The target is a globin from Methylococcaceae.

Target sequence: MNQFNDSFERCINDPLFLDQFYEVFLSSSDEISGMFTDTDMGTQKAMLMTSLVYMSRAHKGSLASIAEKHNKHNLNINPYLYALWLDSLIAAAKSIDPLFDDMTERLWRETLQQGIDFMVSQYD

Starting binder sequence: MKFNTARIVRKMLARAKESDPKVRKVLREAAKRFLKDFEEEYREDPNGRYAKEIKKSIDFLRKYLKQ

A model of the two together, with the target as the first chain:
Amino acid sequence: MNQFNDSFERCINDPLFLDQFYEVFLSSSDEISGMFTDTDMGTQKAMLMTSLVYMSRAHKGSLASIAEKHNKHNLNINPYLYALWLDSLIAAAKSIDPLFDDMTERLWRETLQQGIDFMVSQYD
Amino acid sequence: MKFNTARIVRKMLARAKESDPKVRKVLREAAKRFLKDFEEEYREDPNGRYAKEIKKSIDFLRKYLKQ
Repeated sequence: MNQFNDSFERCINDPLFLDQFYEVFLSSSDEISGMFTDTDMGTQKAMLMTSLVYMSRAHKGSLASIAEKHNKHNLNINPYLYALWLDSLIAAAKSIDPLFDDMTERLWRETLQQGIDFMVSQYD
Repeated sequence: MKFNTARIVRKMLARAKESDPKVRKVLREAAKRFLKDFEEEYREDPNGRYAKEIKKSIDFLRKYLKQ
């Protein structure tokens, strides 16, 4: 529990974390990079950061309440691509957090998968 | 699990002072949402494990949004 929180905080506080994420994510597929051709990456990173903070806050019972009220900035990722999204985020975290180990990765995946499952359930 | 994001939100917004205006606008809207959420959390559990950190972030956010 604290291990995830500490790792997440180290990553979020590092200004290179989201740069690393998008480098990996956009390079993983031409479809993905094409989706961002005309995107203001500064505002996109800000929106992703706030979404990650929301997903990390989700205690097992509270995610629905928080996301329902504030989910107008839904990640808007095609559900088919969530696996690549998560893998890219983990790769970025590994590159940023010097303490990132196998247990940390498991905790990141478990925590974020709950948020992903919720966001997928809300996808139009 | 209650994850203490109050400190993270404060640090995120402190860094935003040096960001371009479009980024600051996005984060200002997020700050309004975080303030409402933290106020509700504090009201529901004012003696909770993280109440002190949550209160600190409520005070920070109120000041931030007055600017």

Every structure and binding outcome described here comes from computation, and none has been measured in an experiment.

The first variant combines F3M and F38D. Binder F3, in the N-terminal loop, rests against target N5 and F8, while F38 in helix 2 only grazes target R57. Predicted binding is unchanged, so the starting design remains the baseline. M3 has no lasting contact with the target, and D38 forms a salt bridge with target R57. The new charge pair may offset the lost packing, or both mutations may matter little here.

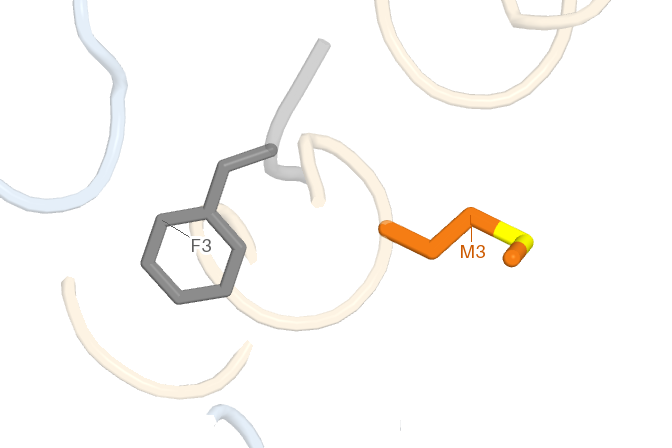
F3M, with the old binder overlaid on the new pose and the old side chain in gray and the new in orange; target residues, blue in close-ups, are too distant to appear here. Each close-up shows one of several predicted models, with close polar atoms joined by dashes; the description keeps to bonds found in a majority of the models.

E41F puts an aromatic ring in place of a helix 2 glutamate that forms a salt bridge with target R57. The variant is predicted to bind worse. It cannot be placed reliably on the target, plausibly because phenylalanine offers no negative charge to pair with the arginine.

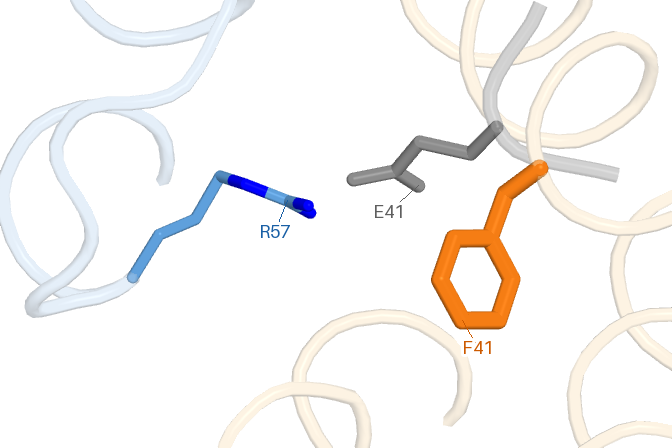
E41F beside target R57.

V9K and R33E are made together. Binder V9 in helix 1 lightly brushes target V53, and R33 in helix 2 lies against target H70. The pair is predicted to be severely damaging, and no dependable binding pose emerges. A lysine near the nonpolar target V53 could be costly, as could the charge reversal at binder position 33, but the two effects cannot be separated.

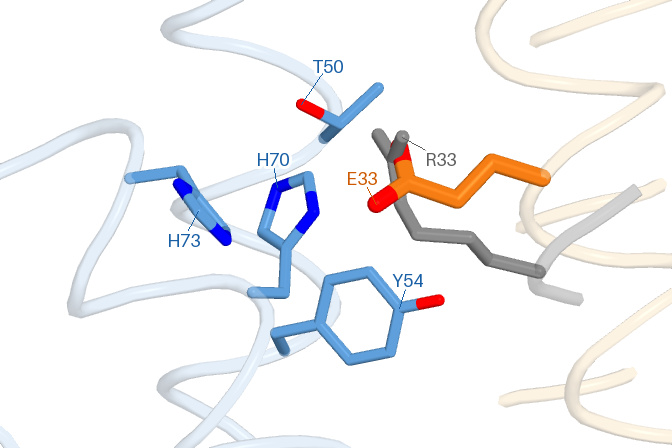
R33E with target T50, Y54, H70 and H73.

F34Q changes the helix 2 phenylalanine that sits against target V53 and Y54. Predicted binding is greatly reduced, and the binder's placement becomes uncertain. This patch probably needs a nonpolar partner, since a glutamine amide is costly to bury unless it finds hydrogen bonds.

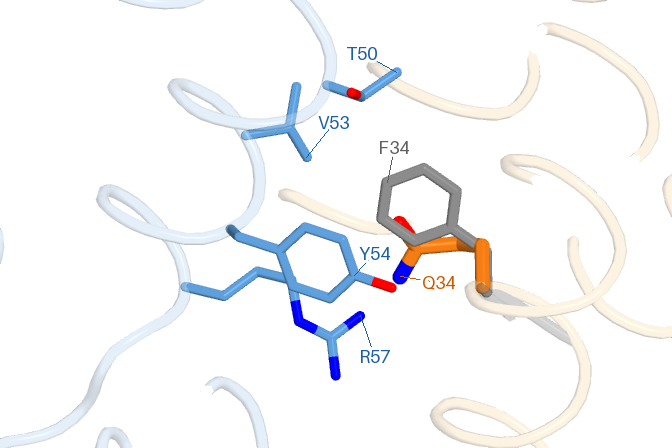
F34Q overlaid on the baseline pose, with target T50, V53, Y54 and R57.

V26G removes a helix 2 side chain that nestles among target T43, A46 and M47. The result is a large predicted loss, with no well-defined complex. Glycine likely leaves a gap in the packing, and its flexible backbone may also loosen the helix.

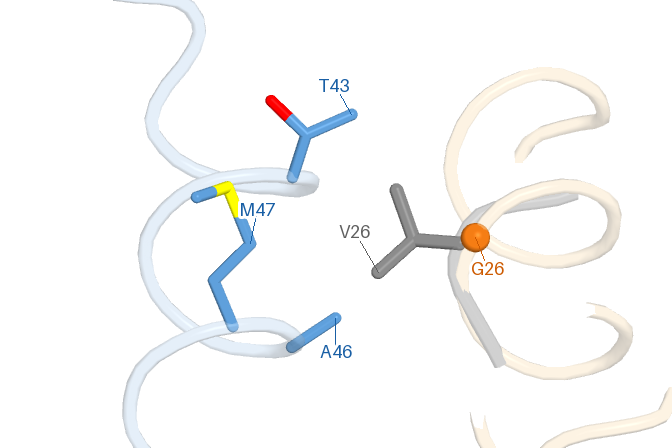
V26G overlaid on the baseline pose, with target T43, A46 and M47.

R33A trims the binder arginine that leans on target H70 down to a methyl group. The mutation is predicted to be tolerated, and the baseline stays as it is. A33 touches target Y54 instead, which suggests that neither the positive charge nor the reach to H70 is essential.

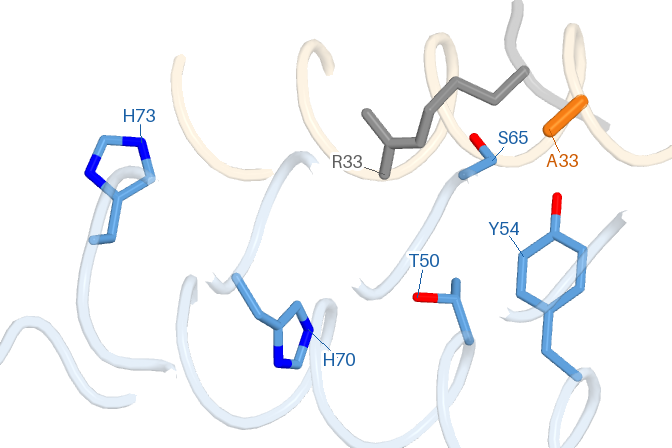
R33A with target T50, Y54, S65, H70 and H73.

E41W exchanges the binder glutamate paired with target R57 for tryptophan. The modelled interaction gets weaker, and no reliable pose is found. Aromatic rings can stack against arginine, but neither tryptophan nor phenylalanine appears to make up for the salt bridge here.

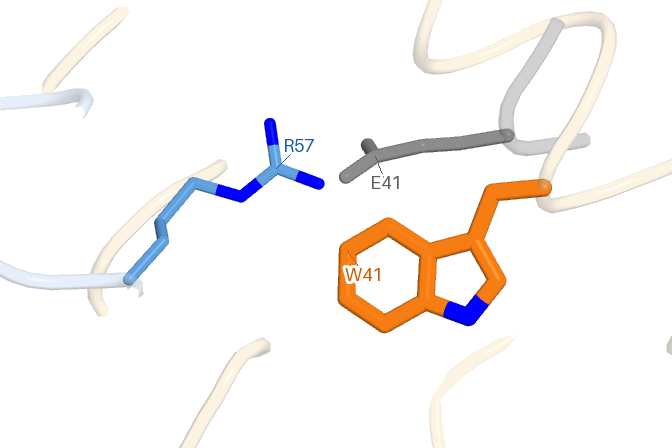
E41W beside target R57.

The next variant carries K11E and R33L. Binder K11 in helix 1 forms a salt bridge with target E9, and binder R33 contacts target H70. Predicted binding is about the same, and neither mutation is kept. E11 now puts a negative charge near target E9, while L33 lies against target Y54 and makes a backbone hydrogen bond to it. Binder R15 also gains a hydrogen bond to target N13. These contacts may balance the repulsion, or the original salt bridge may contribute little.

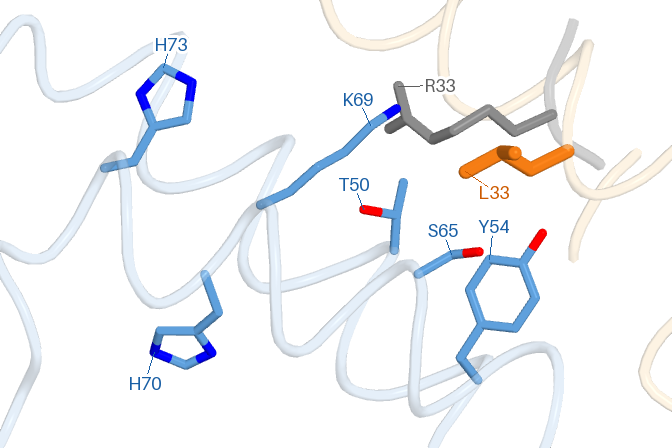
R33L with target T50, Y54, S65, K69, H70 and H73.

M1T and K11Q alter the binder's first residue, which touches target H59, and the lysine paired with target E9. This combination is predicted to be advantageous and becomes the baseline. T1 makes no persistent target contact, while Q11 hydrogen bonds to target E9 and N13. An amide can both donate and accept hydrogen bonds, which suits these polar neighbours, but this variant alone cannot show which mutation is responsible.

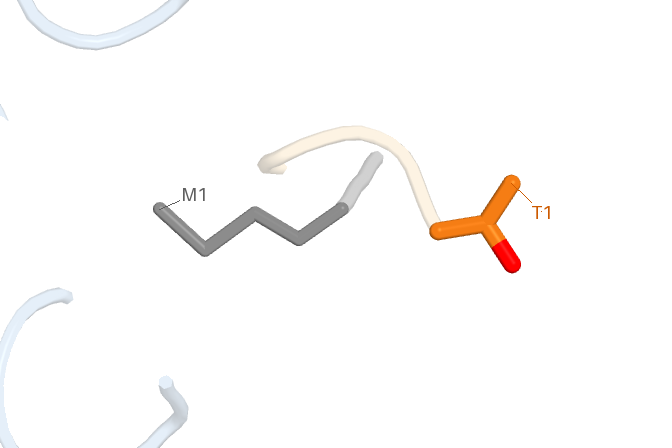
M1T, with the old binder overlaid on the new pose and no target residue near enough to draw.

Q11K restores lysine in place of the glutamine bonded to target E9 and N13, leaving binder T1 in place. Predicted binding is unchanged, and the baseline keeps Q11. The salt bridge to target E9 returns, while binder T5 loses a hydrogen bond to target R57. Position 11 seems to accept either side chain, which points to M1T as the likelier source of the preceding gain, although the contacts of T1 do not explain why.

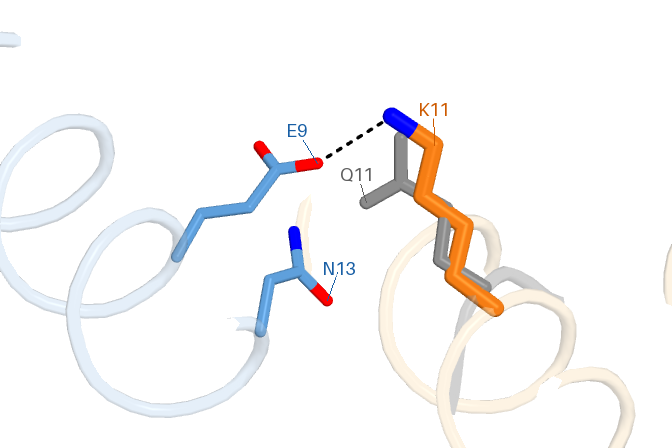
Q11K with target E9 and N13.

R33K swaps one basic side chain for another at a binder position that now only skims target Y54. It is predicted to be tolerated and is not carried forward. The lysine makes the same marginal contact, consistent with a position that contributes little to the interface.

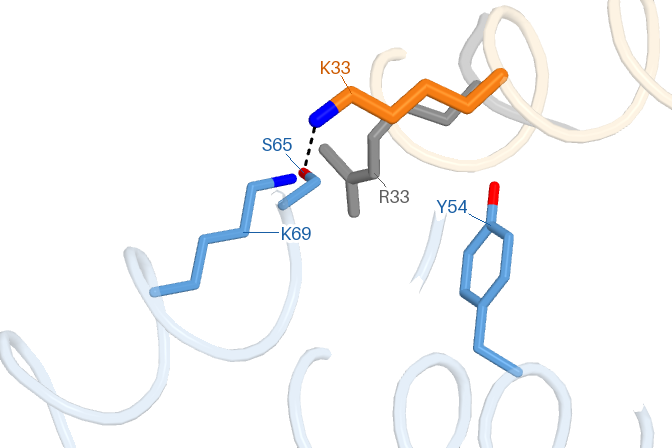
R33K with target Y54, S65 and K69.

F3Y and F34V change two binder phenylalanines at once. In the baseline, F3 lies against target N5, F8 and S56, while F34 covers target V53 and Y54 and makes a backbone hydrogen bond to the latter. The variant is predicted to bind far worse, and its position on the target is unresolved. Valine is short and less suited to a helix, so it may serve this patch poorly, but the added hydroxyl at position 3 could also contribute.

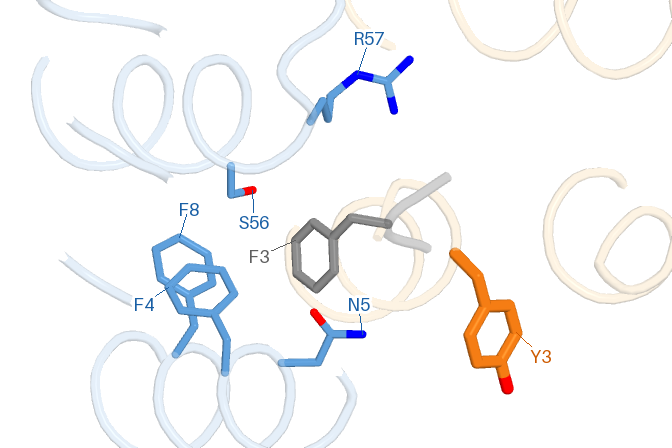
F3Y overlaid on the baseline pose, with target F4, N5, F8, S56 and R57.

F34M replaces the same ring over target V53 and Y54 with methionine. Predicted binding is improved, and the mutation joins M1T and K11Q in the baseline. M34 lacks the backbone hydrogen bond but reaches target T50 as well as V53 and Y54. A long, flexible, nonpolar side chain probably follows this surface better than a rigid ring.

Contacts along binder helix 1 change too. N4 gains a hydrogen bond to the backbone of target N5 and packing against target E9, and R15 meets target M49. Binder Q11 gives up its hydrogen bonds to target E9 and N13, and binder M12 loses touch with target T50.

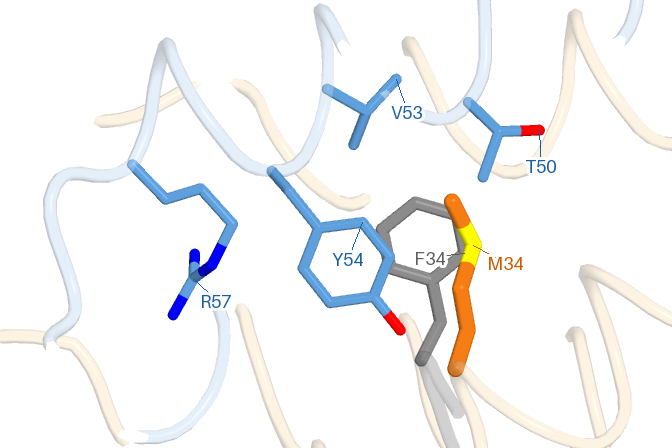
F34M with target T50, V53, Y54 and R57.

E41D keeps the charge but shortens the binder side chain that pairs with target R57 and now also rests on target H59. The modelled interaction gets much weaker. D41 retains the salt bridge but not the H59 contact. Binder N4 loses its hydrogen bonds to target N5 and E9, and binder T1 leaves target N2, although Q11 and M12 regain contacts with target E9 and T50, respectively. Charge alone seems insufficient: reaching the arginine with a shorter side chain may pull the binder out of its preferred position.

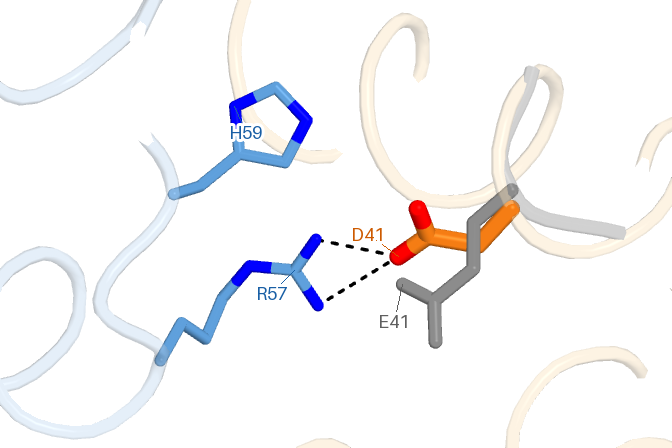
E41D with target R57 and H59, the old binder overlaid on the new pose.

R15Q and K22A each remove a positive charge from the binder. R15 in helix 1 hydrogen bonds to the backbone of target I12 and lies against target M49, while K22 in helix 2 forms a salt bridge with target D40 and touches target T43. Together they bring a large predicted loss. Q15 scarcely reaches target M49, A22 has no stable contact, and the binder shifts. Binder F3, I8 and Q11 find new packing, but N4 loses target E9 and V23 loses target T43. The two long side chains may help hold the binder in register, though their separate roles are unresolved.

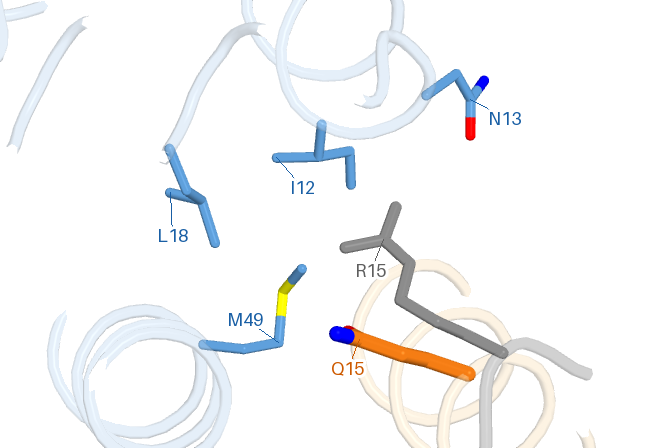
R15Q with target I12, N13, L18 and M49.

F3M is now made alone, in a baseline where the loop phenylalanine has only a glancing contact with target N5. The variant is predicted to bind far better and becomes the baseline. M3 itself has no consistent target contact. Elsewhere, binder R15 settles against target N13, and E53 in binder helix 3 gains a salt bridge with target R57. Binder T1, N4 and E41 lose packing against target N2, E9 and H59, respectively.

The effect is probably indirect, perhaps because removing the ring lets the binder seat differently. The same mutation brought no predicted gain alongside F38D in the starting design, so its value appears to depend on the surrounding sequence.

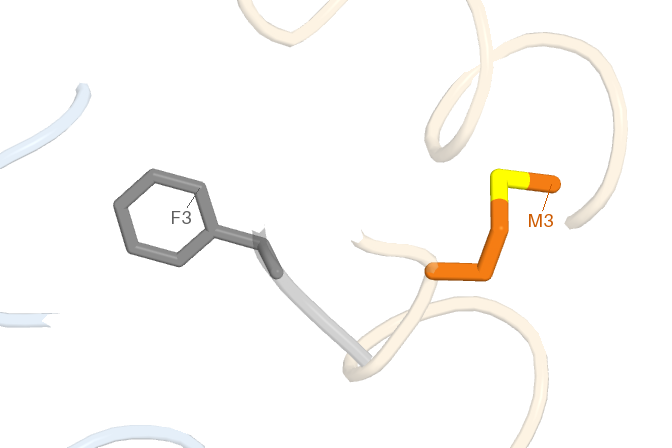
F3M, with the old binder overlaid on the new pose and no target residue within drawing range.

M34F puts phenylalanine back where the binder methionine spans target T50, V53 and Y54. Predicted binding is sharply reduced. F34 contacts target V53 and Y54 and recovers its backbone hydrogen bond, but misses T50. Binder Q11 and M12 regain their earlier contacts, while binder N4 loses hydrogen bonds to target N5, D6 and E9. This roughly reverses the changes seen with F34M, supporting the idea that position 34 influences how helix 1 meets the target.

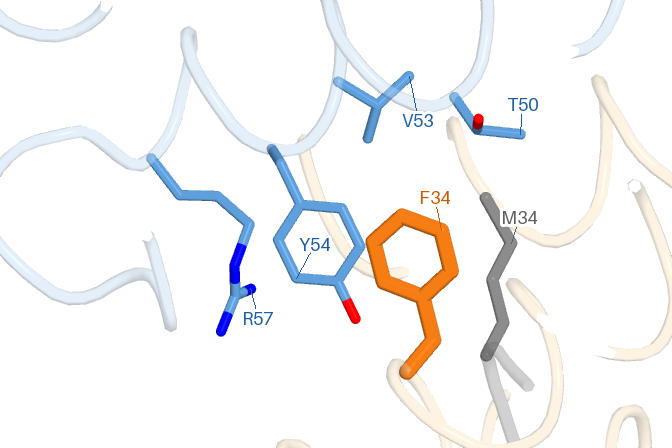
M34F with target T50, V53, Y54 and R57.

T5E replaces a helix 1 threonine that hydrogen bonds to target R57. The mutation is predicted to be highly damaging. E5 forms a salt bridge with that arginine, but binder E53 loses its own. The hydrogen bond from binder N4 to target D6 and the contact between binder R15 and target N13 also disappear. With binder E41 and E53 already engaging the arginine, another carboxylate probably competes for it and disturbs the wider arrangement.

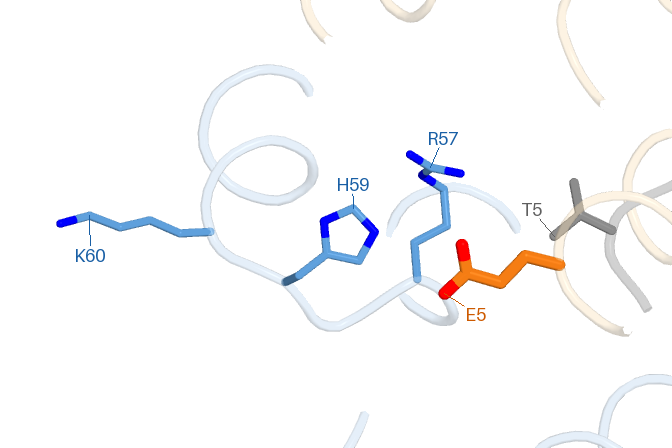
T5E with target R57, H59 and K60.

The best design overall carries M1T, F3M, K11Q and F34M, and it is predicted to bind far better than the starting design, with a confidently modelled interface.

Final binder sequence: TKMNTARIVRQMLARAKESDPKVRKVLREAAKRMLKDFEEEYREDPNGRYAKEIKKSIDFLRKYLKQ

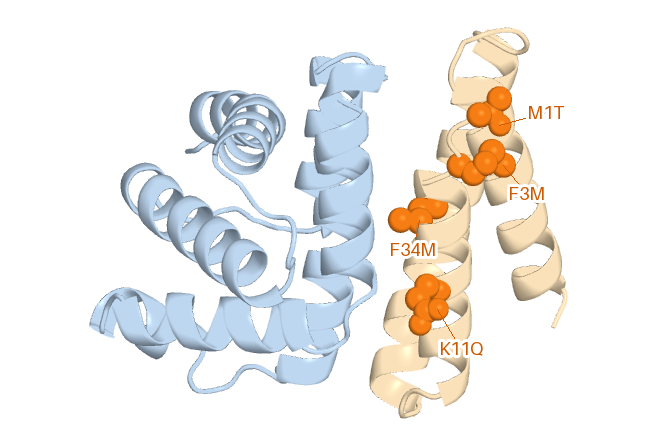
The final complex, with the target in pale blue, the binder in pale orange and the side chains that differ from the start as orange spheres.

Against this target, the predictions favor a nonpolar core built from two binder helices. On helix 1, I8 covers target F8, E9 and I12, and M12 meets target M49. On helix 2, V23, V26, L27 and A30 follow the target helix from G42 to T50. Position 34 does best with a long, flexible, nonpolar side chain across target T50, V53 and Y54, with methionine preferred to phenylalanine.

Around that core, the predictions favor polar side chains with suitable reach. Target R57 is held by a small hydrogen-bonding threonine at binder position 5 and glutamates at 41 and 53. Binder N4 hydrogen bonds to target N5, D6 and E9, binder R15 to the backbone of target I12, and binder K22 pairs with target D40. Threonine at binder position 1 and methionine at 3 are favored in this sequence despite having no lasting target contact, while positions 11 and 33 accept several side chains.

The predictions argue against glycine at binder position 26, glutamine at 34, an aromatic residue or the shorter aspartate at 41, and glutamate at 5. They also disfavor V9K with R33E, F3Y with F34V, and R15Q with K22A, each assessed only as a pair.